# Nanobody design against signal peptidase I

The target was signal peptidase I from an Acidimicrobiia bacterium.

Target sequence: MSRLRLFLTAVSATVVGFLARYVARFEAVDASMAPTIRAGDYLVATRLTGSSSRSVPPSTLVVFPHPTEADMLLVKRVVAVAGDTVGIHGGRLSVNQTALAQPWAQGALAGKGDWKLGKGQMFVLSDNRTVDTADSRTFGPIDTRSGVWRVRFRYWPISRIGAIGD

Starting nanobody, numbered sequentially rather than by an antibody scheme: QVQLVESGGGLVQPGGSLRLSCAASGFTISDHLMSWVRQAPGEGFEWVSSIFPGGKTVDGDSAKGRFTTSRDDAKNTLYLQMSNLQPEDTGVYYCATVMEDEGGQPEESWGQGTQVTVSS

Predicted complex (target, then binder):
């Protein structure tokens, strides 16, 4: 499972802690998104508002609460949004009945199923398919009302600072 | 001692322009991630833009196409050129950086902010 820690800015603990809801920092703690995001990477993310699922660019990386595990945050890649259909068959991913290229993916796409995404939903997948991880193949689409953050860039370690999920 | 001091804020009419400055001391800004973050009255922080050590920039959604982030390495100063300003751009603008603490972990440093007011 991709686990993250939420870190708040501490310049003025009272002000920053109260007002951190629009931008946040996260630490990646596992390899489910490797090599895109490696354990020990620190990320900056911005909050998605409830109506913004349809405006999310393709391949956006998101941080969100695990649907059933309390106090667990995950980072995954959005491959489909509200109104889309998703199919996984024979190791192939299709969105709206069109094959989706996955240049970020490591390893074979396991599992099968079909999903229709409703309002506010996103379908998310791990980049690293060589490790046992949970994503929408396991828990289904996620809902933007659960508290979803769009990853904007990696800011630590210094040697790997840069944009991710453009 | 790390210090960041923002300046260049003020009152401007809608459609106008401003250039904000962030004078840095105690470190070399070209070696660090530098960011602009803003806070509207009664709102949370909004990430505006960042510039990486190599000079590449990344912009938040509200800044894209209107704001340009740059730095002058000789003056150790970060800039935000804002154009086509609108009332929703009103707020306090901060610059911030990330440093390594004694334990090898990231630690943030922030300036005091400069007020930008866009009003007719």
């Amino acid at each position: 499972m991709s686990r993250l820690r939420l870190f708040l800015t501490a310049v003025s603990a009272t002000v920053v802690g109260f007002l951190a809801r629009y931008v946040a920092r996260f630490e990646a703690v596992d390899a489910s998104m490797a090599p895109t995001i490696r354990a020990g990477d620190y990320l900056v993310a911005t909050r998605l508002t409830g109506s913004s699922s349809r405006s999310v660019p393709p391949s956006t990386l998101v941080v969100f609460p695990h649907p059933t595990e309390a106090d667990m945050l995950l980072v995954k890649r959005v491959v489909a949004v509200a109104g889309d259909t998703v199919g996984i068959h024979g190791g192939r991913l299709s969105v709206n009945q069109t094959a989706l290229a996955q240049p970020w993916a490591q390893g074979a796409l396991a599992g099968k199923g079909d999903w229709k995404l409703g309002k506010g939903q996103m379908f998310v997948l791990s980049d690293n398919r060589t490790v046992d991880t949970a994503d929408s193949r396991t828990f289904g689409p996620i809902d933007t009302r659960s508290g979803v953050w769009r990853v904007r860039f990696r800011y630590w370690p210094i040697s790997r600072i840069g944009a991710i999920g453009d | 001692q790390v210090q960041l001091v923002e300046s260049g804020g003020g009152l401007v009419q809608p459609g106008g322009s401003l250039r904000l400055s962030c004078a840095a001391s105690g470190f070399t800004i070209s070696d660090h991630l530098m960011s602009w973050v803003r806070q509207a009255p009664g709102e949370g922080f909004e990430w505006v833009s960042s510039i990486f050590p190599g000079g590449k920039t990344v912009d938040g959604d509200s800044a894209k196409g209107r704001f340009t982030t740059s730095r002058d390495d000789a003056k150790n100063t970060l800039y935000l050129q804002m154009s086509n300003l609108q009332p929703e751009d009103t707020g306090v603008y901060y610059c911030a950086t990330v440093m390594e603490d004694e334990g090898g972990q990231p630690e943030e440093s922030w300036g005091q902010g400069t007020q930008v007011t866009v009003s007719s």

All structures and outcomes here came from computational prediction, not experiment.

## The CDR1 and CDR2 face

Round 1 modelled L33D/P53G, which appeared to impair binding. In the starting design, L33 in CDR1 lay against the target's F153 and Y155, and P53 in CDR2 against its I161. The variant could not be placed reliably, so its new contacts were unknown. Putting a charge beside aromatic rings and removing the proline ring probably both cost nonpolar contact. The starting design stayed as the baseline.

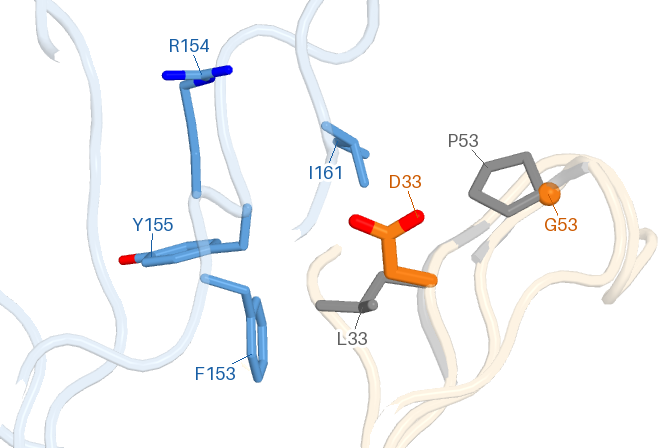
L33D/P53G laid onto the earlier pose near target F153, Y155 and I161, with old side chains gray, new ones orange and target residues blue. Here and below, any dashes link polar atoms that lie close in one sampled model; the text counts only contacts that most of the models share.

In round 2, S50F/F52H was predicted to bind far more loosely than the baseline. Both CDR2 residues had touched the target's F153, and F52 also reached I161 and G162. No dependable binding arrangement emerged. A phenyl ring may have been too bulky for the serine's place, and histidine is more polar than the ring it replaced, but the two effects could not be separated.

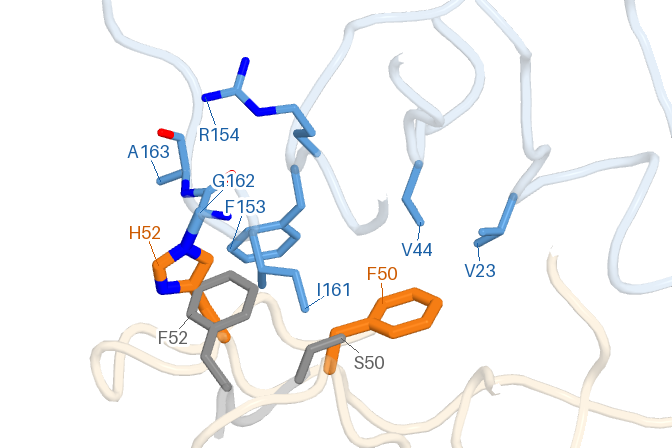
S50F/F52H with target V23, F153, I161 and G162.

## CDR3 and the neighbouring aromatic patch

Round 3 tried Q105W/P106W/E108N, and the predicted grip was far looser than before. In CDR3, Q105 had hydrogen-bonded to the target's Y42, P106 had rested against Y42 and W156, and E108 had formed a salt bridge with R25. The variant's position was uncertain. Adjacent tryptophans could have crowded this surface, while asparagine lacked the charge to pair with the arginine.

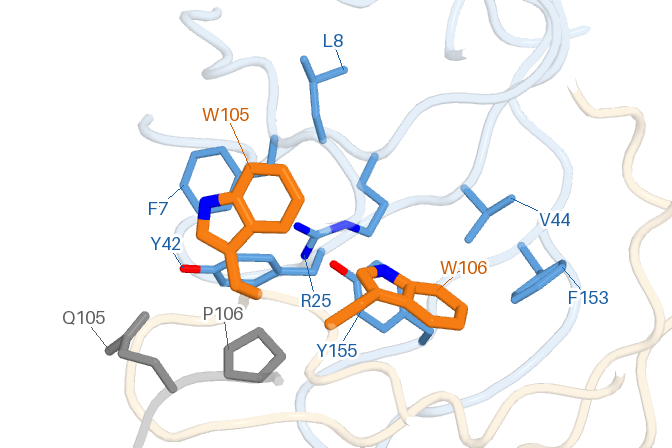
P106W and Q105W laid onto the earlier pose near target R25, Y42 and Y155.

Round 4 evaluated V58L/V98I, and the computed effect on binding was favorable. L58 in CDR2 kept the valine's contact with the target's F153, and I98 in CDR3 stayed against Y155 and W156. Each mutation added a carbon while remaining hydrophobic, which may have improved the fit against the rings. The binder also shifted on the target, so the gain could not be assigned to either side chain. This variant became the baseline.

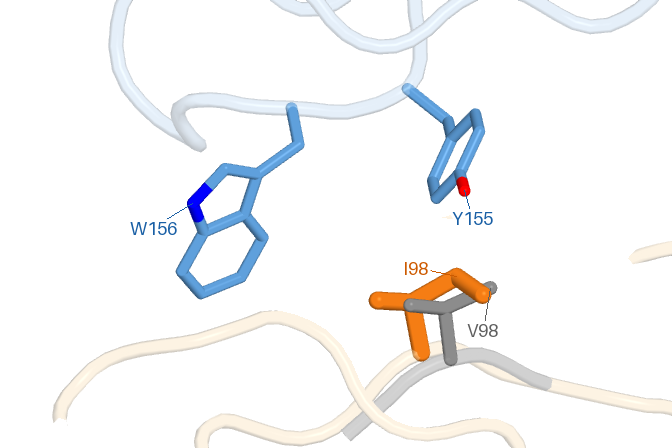
V98I beside target Y155 and W156.

Round 5 modelled S50A/G104D/P106I, which appeared to impair binding severely. S50 had contacted the target's F153, G104 had grazed W156, and P106 now sat against Y42, Y155 and W156. The prediction did not settle on a trustworthy complex. Isoleucine is nonpolar too, but replacing both a proline and a glycine may have changed the shape of CDR3.

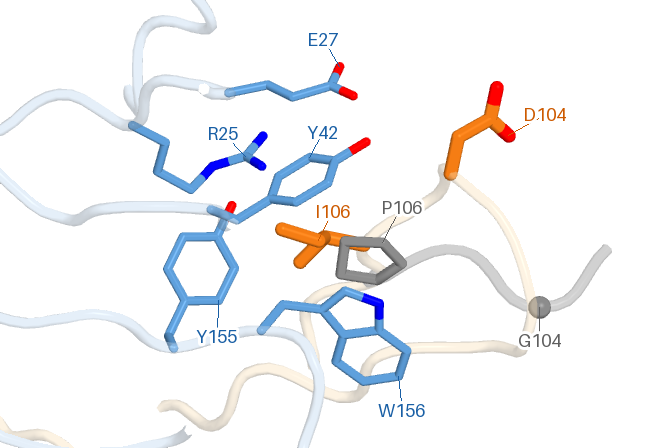
P106I and G104D laid onto the earlier pose near target Y42, Y155 and W156.

## Around target F153 and Y155

In round 6, L33R/D59E was predicted to be a far looser binder than the baseline. L33 had lain against the target's F153 and Y155, while D59 in CDR2 only brushed R152. The variant had no reliable placement. Together with round 1, this suggested that position 33 suited a hydrophobic residue better than either charge, although neither substitution was tested alone.

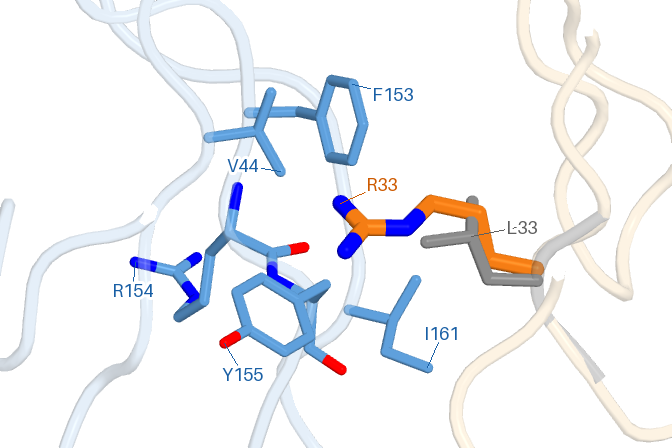
L33R laid onto the earlier pose near target F153, Y155 and I161.

Round 7 tried G104V/P106G, whose modelled grip was much weaker than the baseline's. G104 had been at the edge of the target's W156, and P106 against Y42, Y155 and W156. No credible arrangement was found. Glycine at 106 removed the ring that met those aromatics, and a branched valine at 104 may have restricted a bend that glycine allowed.

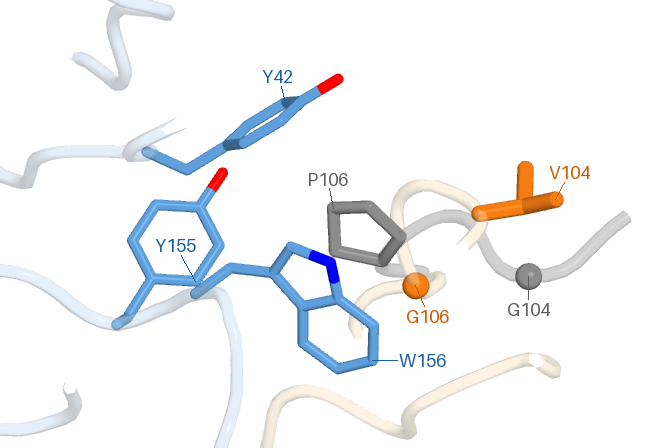
P106G/G104V laid onto the earlier pose near target Y42, Y155 and W156.

## The rim at target I161 and W156

Round 8 evaluated F52T/Q105G, and the prediction for binding was favorable. T52 kept the contact with the target's I161 but gave up those with F153 and G162. G105 lost the hydrogen bond to Y42 and only skimmed W156. Elsewhere, the binder's E43 gained a salt bridge with target R21, P53 settled against I161, and S50 drew back from F153.

The smaller side chains may have let the binder seat itself better, which would explain a gain despite lost contacts. Both mutations were carried into the new baseline.

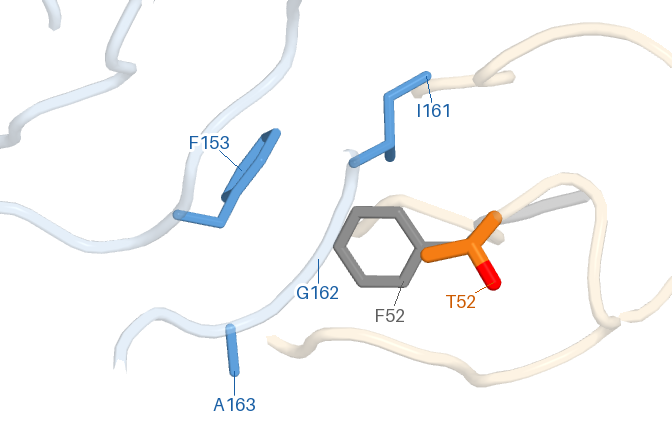
F52T with target F153, I161 and G162.

Round 9 modelled D59S/I98V, which appeared to leave binding about the same. S59 brushed the target's R152 as the aspartate had, and V98 still lay against Y155 and W156. The charge at 59 therefore seemed dispensable, and either branched hydrophobic residue seemed adequate at 98, unless the two mutations offset each other. The baseline kept D59 and I98.

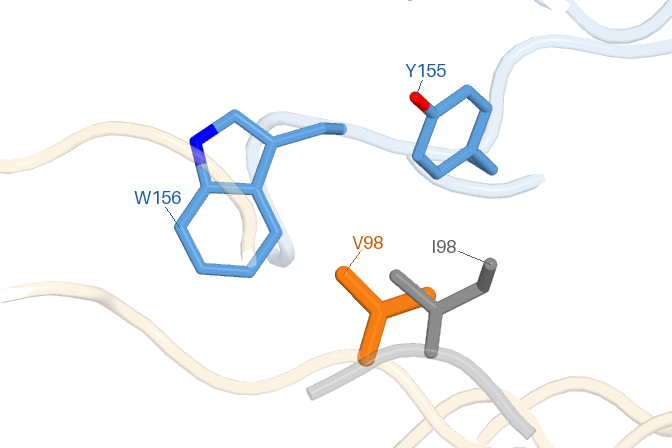
I98V beside target Y155 and W156.

In round 10, D59E/G104L/G105T was predicted to bind far more loosely than the baseline. D59 had only marginal contact with the target's R152, as did both glycines with W156, and the variant could not be positioned with confidence. Such light contacts did not explain so large a loss. The glycines may have mattered more for the loop's shape, although D59E could also have contributed.

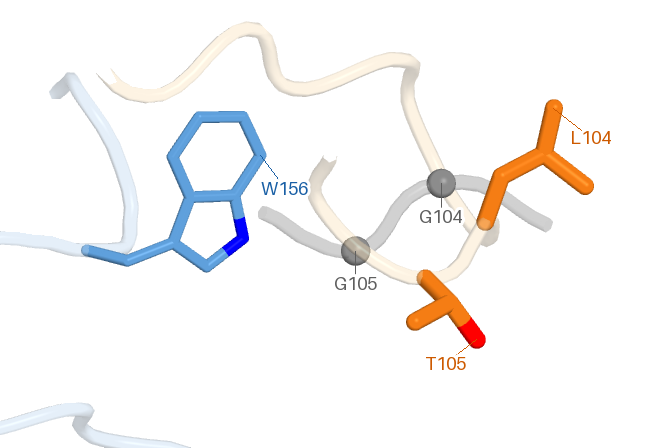
G105T and G104L laid onto the earlier pose near target W156.

## Charge and polarity across the CDRs

Round 11 tried S50L/L58D/P106R, and the computed grip was far looser than before. S50 had been just within reach of the target's F153, L58 had rested on F153 and A163, and P106 on Y42, Y155 and W156. The resulting complex was too uncertain to read. Two nonpolar contact residues had become charged, and burying either would probably have been costly.

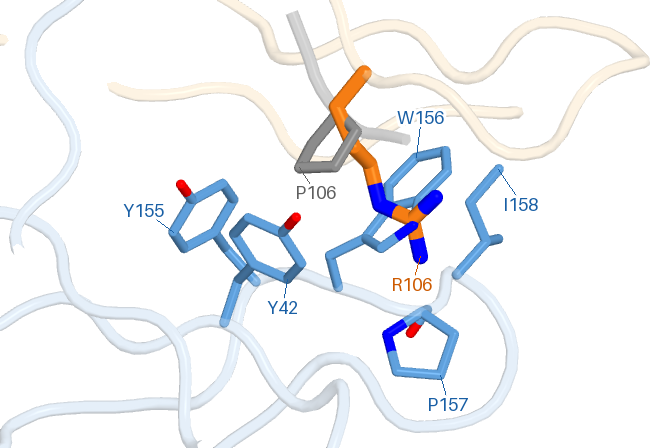
P106R laid onto the earlier pose near target Y42, Y155 and W156.

Round 12 evaluated D59E/G105D/E108N, and the predicted effect on binding was strongly unfavorable. E108 had both lain along the target's R25 and formed a salt bridge with it, whereas D59 and G105 only grazed R152 and W156. No reliable placement emerged. Losing the charge pair was a plausible cause, as in round 3, but D59E had also appeared only in variants that fared very poorly.

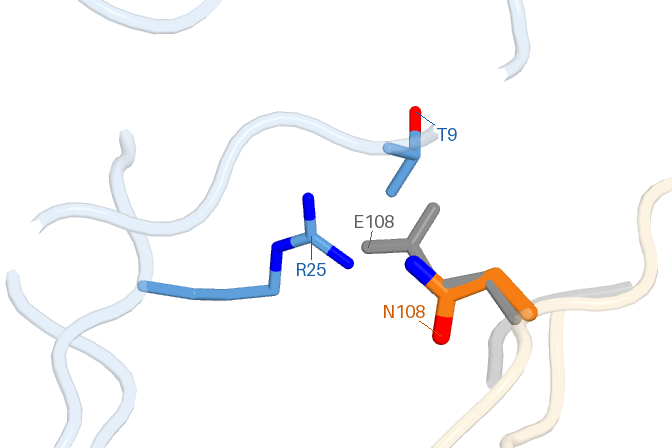
E108N laid onto the earlier pose near target T9 and R25.

Round 13 modelled P53G/I98V/G105R, which appeared to impair binding. G53 lost the proline's contact with the target's I161, and the neighbouring T52 lost its hold on I161 too. V98 kept Y155 and W156, while R105 only brushed Y42 and W156. Since I98V had seemed tolerable in round 9, the loss of CDR2 contact with I161 was a likely explanation, though the arginine could not be excluded.

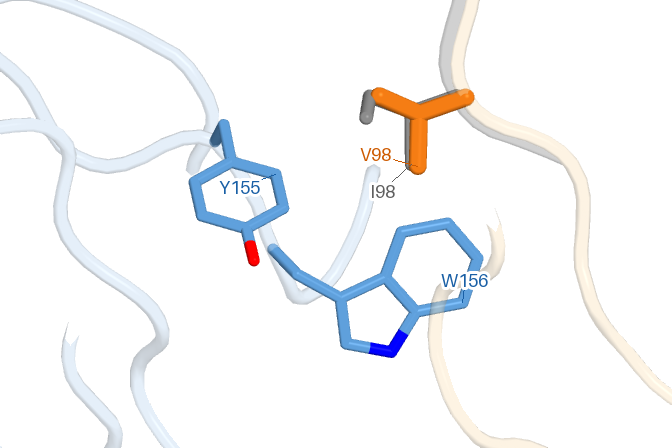
I98V beside target Y155 and W156.

## The periphery

In round 14, D31E/T57I/D101N was predicted to bind more tightly than the baseline. E31 in CDR1 grazed the target's I158, just as D31 had. Position 57 in CDR2 and position 101 in CDR3 made no lasting contact with the target before or after. The contacts did not explain the gain, which may have come from loop shape or the removal of a negative charge. All three mutations entered the baseline.

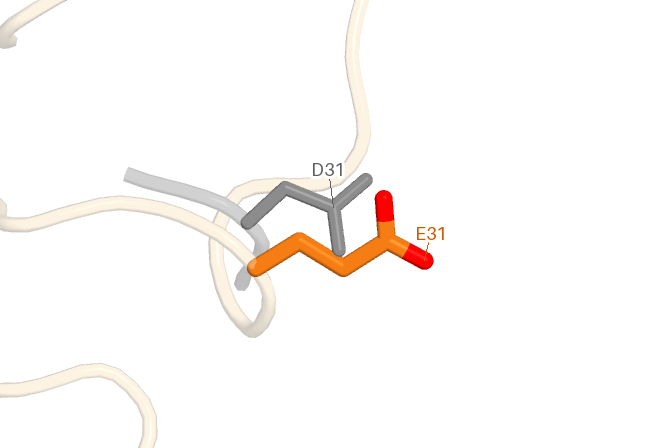
D31E, with no target residue close enough to be drawn.

Round 15 tried K56H/G105P, whose predicted grip was far looser than before. K56 in CDR2 had lightly touched the target's A163, and G105 its W156. The variant's position could not be established. A second proline directly before P106 may have forced CDR3 into an unsuitable shape, although K56H was not tested separately.

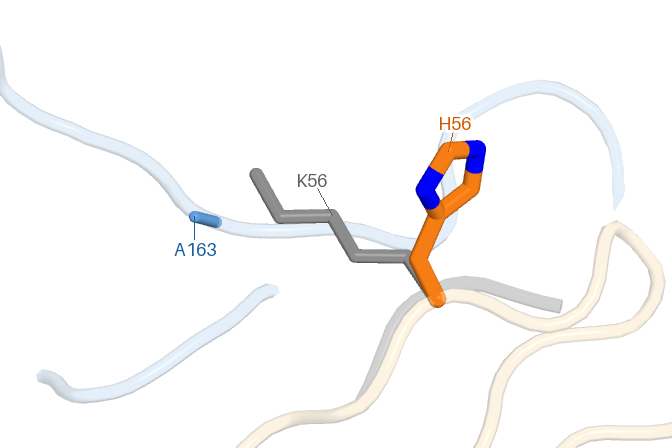
K56H laid onto the earlier pose near target A163.

## What the target favored

The best design was the round 14 variant, carrying D31E/F52T/T57I/V58L/V98I/D101N/Q105G. It was predicted to bind far better than the start, with a confidently modelled interface.

Final sequence: QVQLVESGGGLVQPGGSLRLSCAASGFTISEHLMSWVRQAPGEGFEWVSSITPGGKILDGDSAKGRFTTSRDDAKNTLYLQMSNLQPEDTGVYYCATIMENEGGGPEESWGQGTQVTVSS

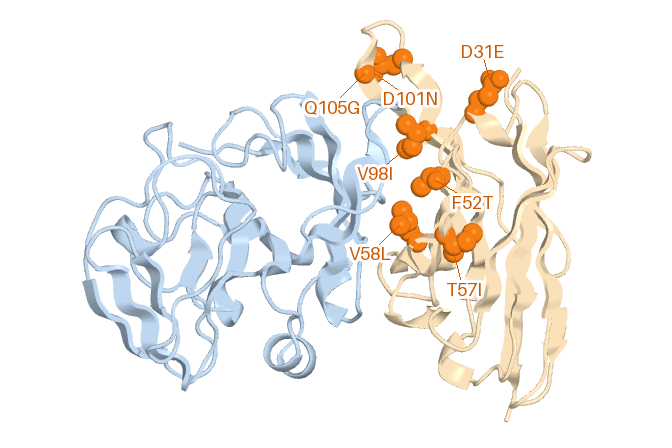
The final complex, with the target pale blue, the binder pale orange and side chains that differ from the start shown as orange spheres.

The predictions favored moderately sized nonpolar side chains against the target's aromatic strand residues. The binder's L33 and L58 met target F153, with L33 also reaching Y155 and I161. Isoleucine or valine at 98 suited Y155 and W156, while P106 lay against those rings and Y42, and E100 also rested on W156. A compact T52 beside P53 held the target's loop residue I161.

The nanobody framework contributed as well, although these positions were never varied. Its W47 lay against target V23, R152 and F153, and the backbone of its F45 hydrogen-bonded to that of V23. Acidic binder residues paired with target arginines, framework D61 with R152 and CDR3 E108 with R25.

The predictions favored keeping S50, P53, G104, P106 and E108, with glycine at 105. They argued against charge at 33 or 58, glutamate at 59 and proline at 105. Because every round combined mutations, these preferences were inferences, best supported at P106, where all four replacements came with large predicted losses.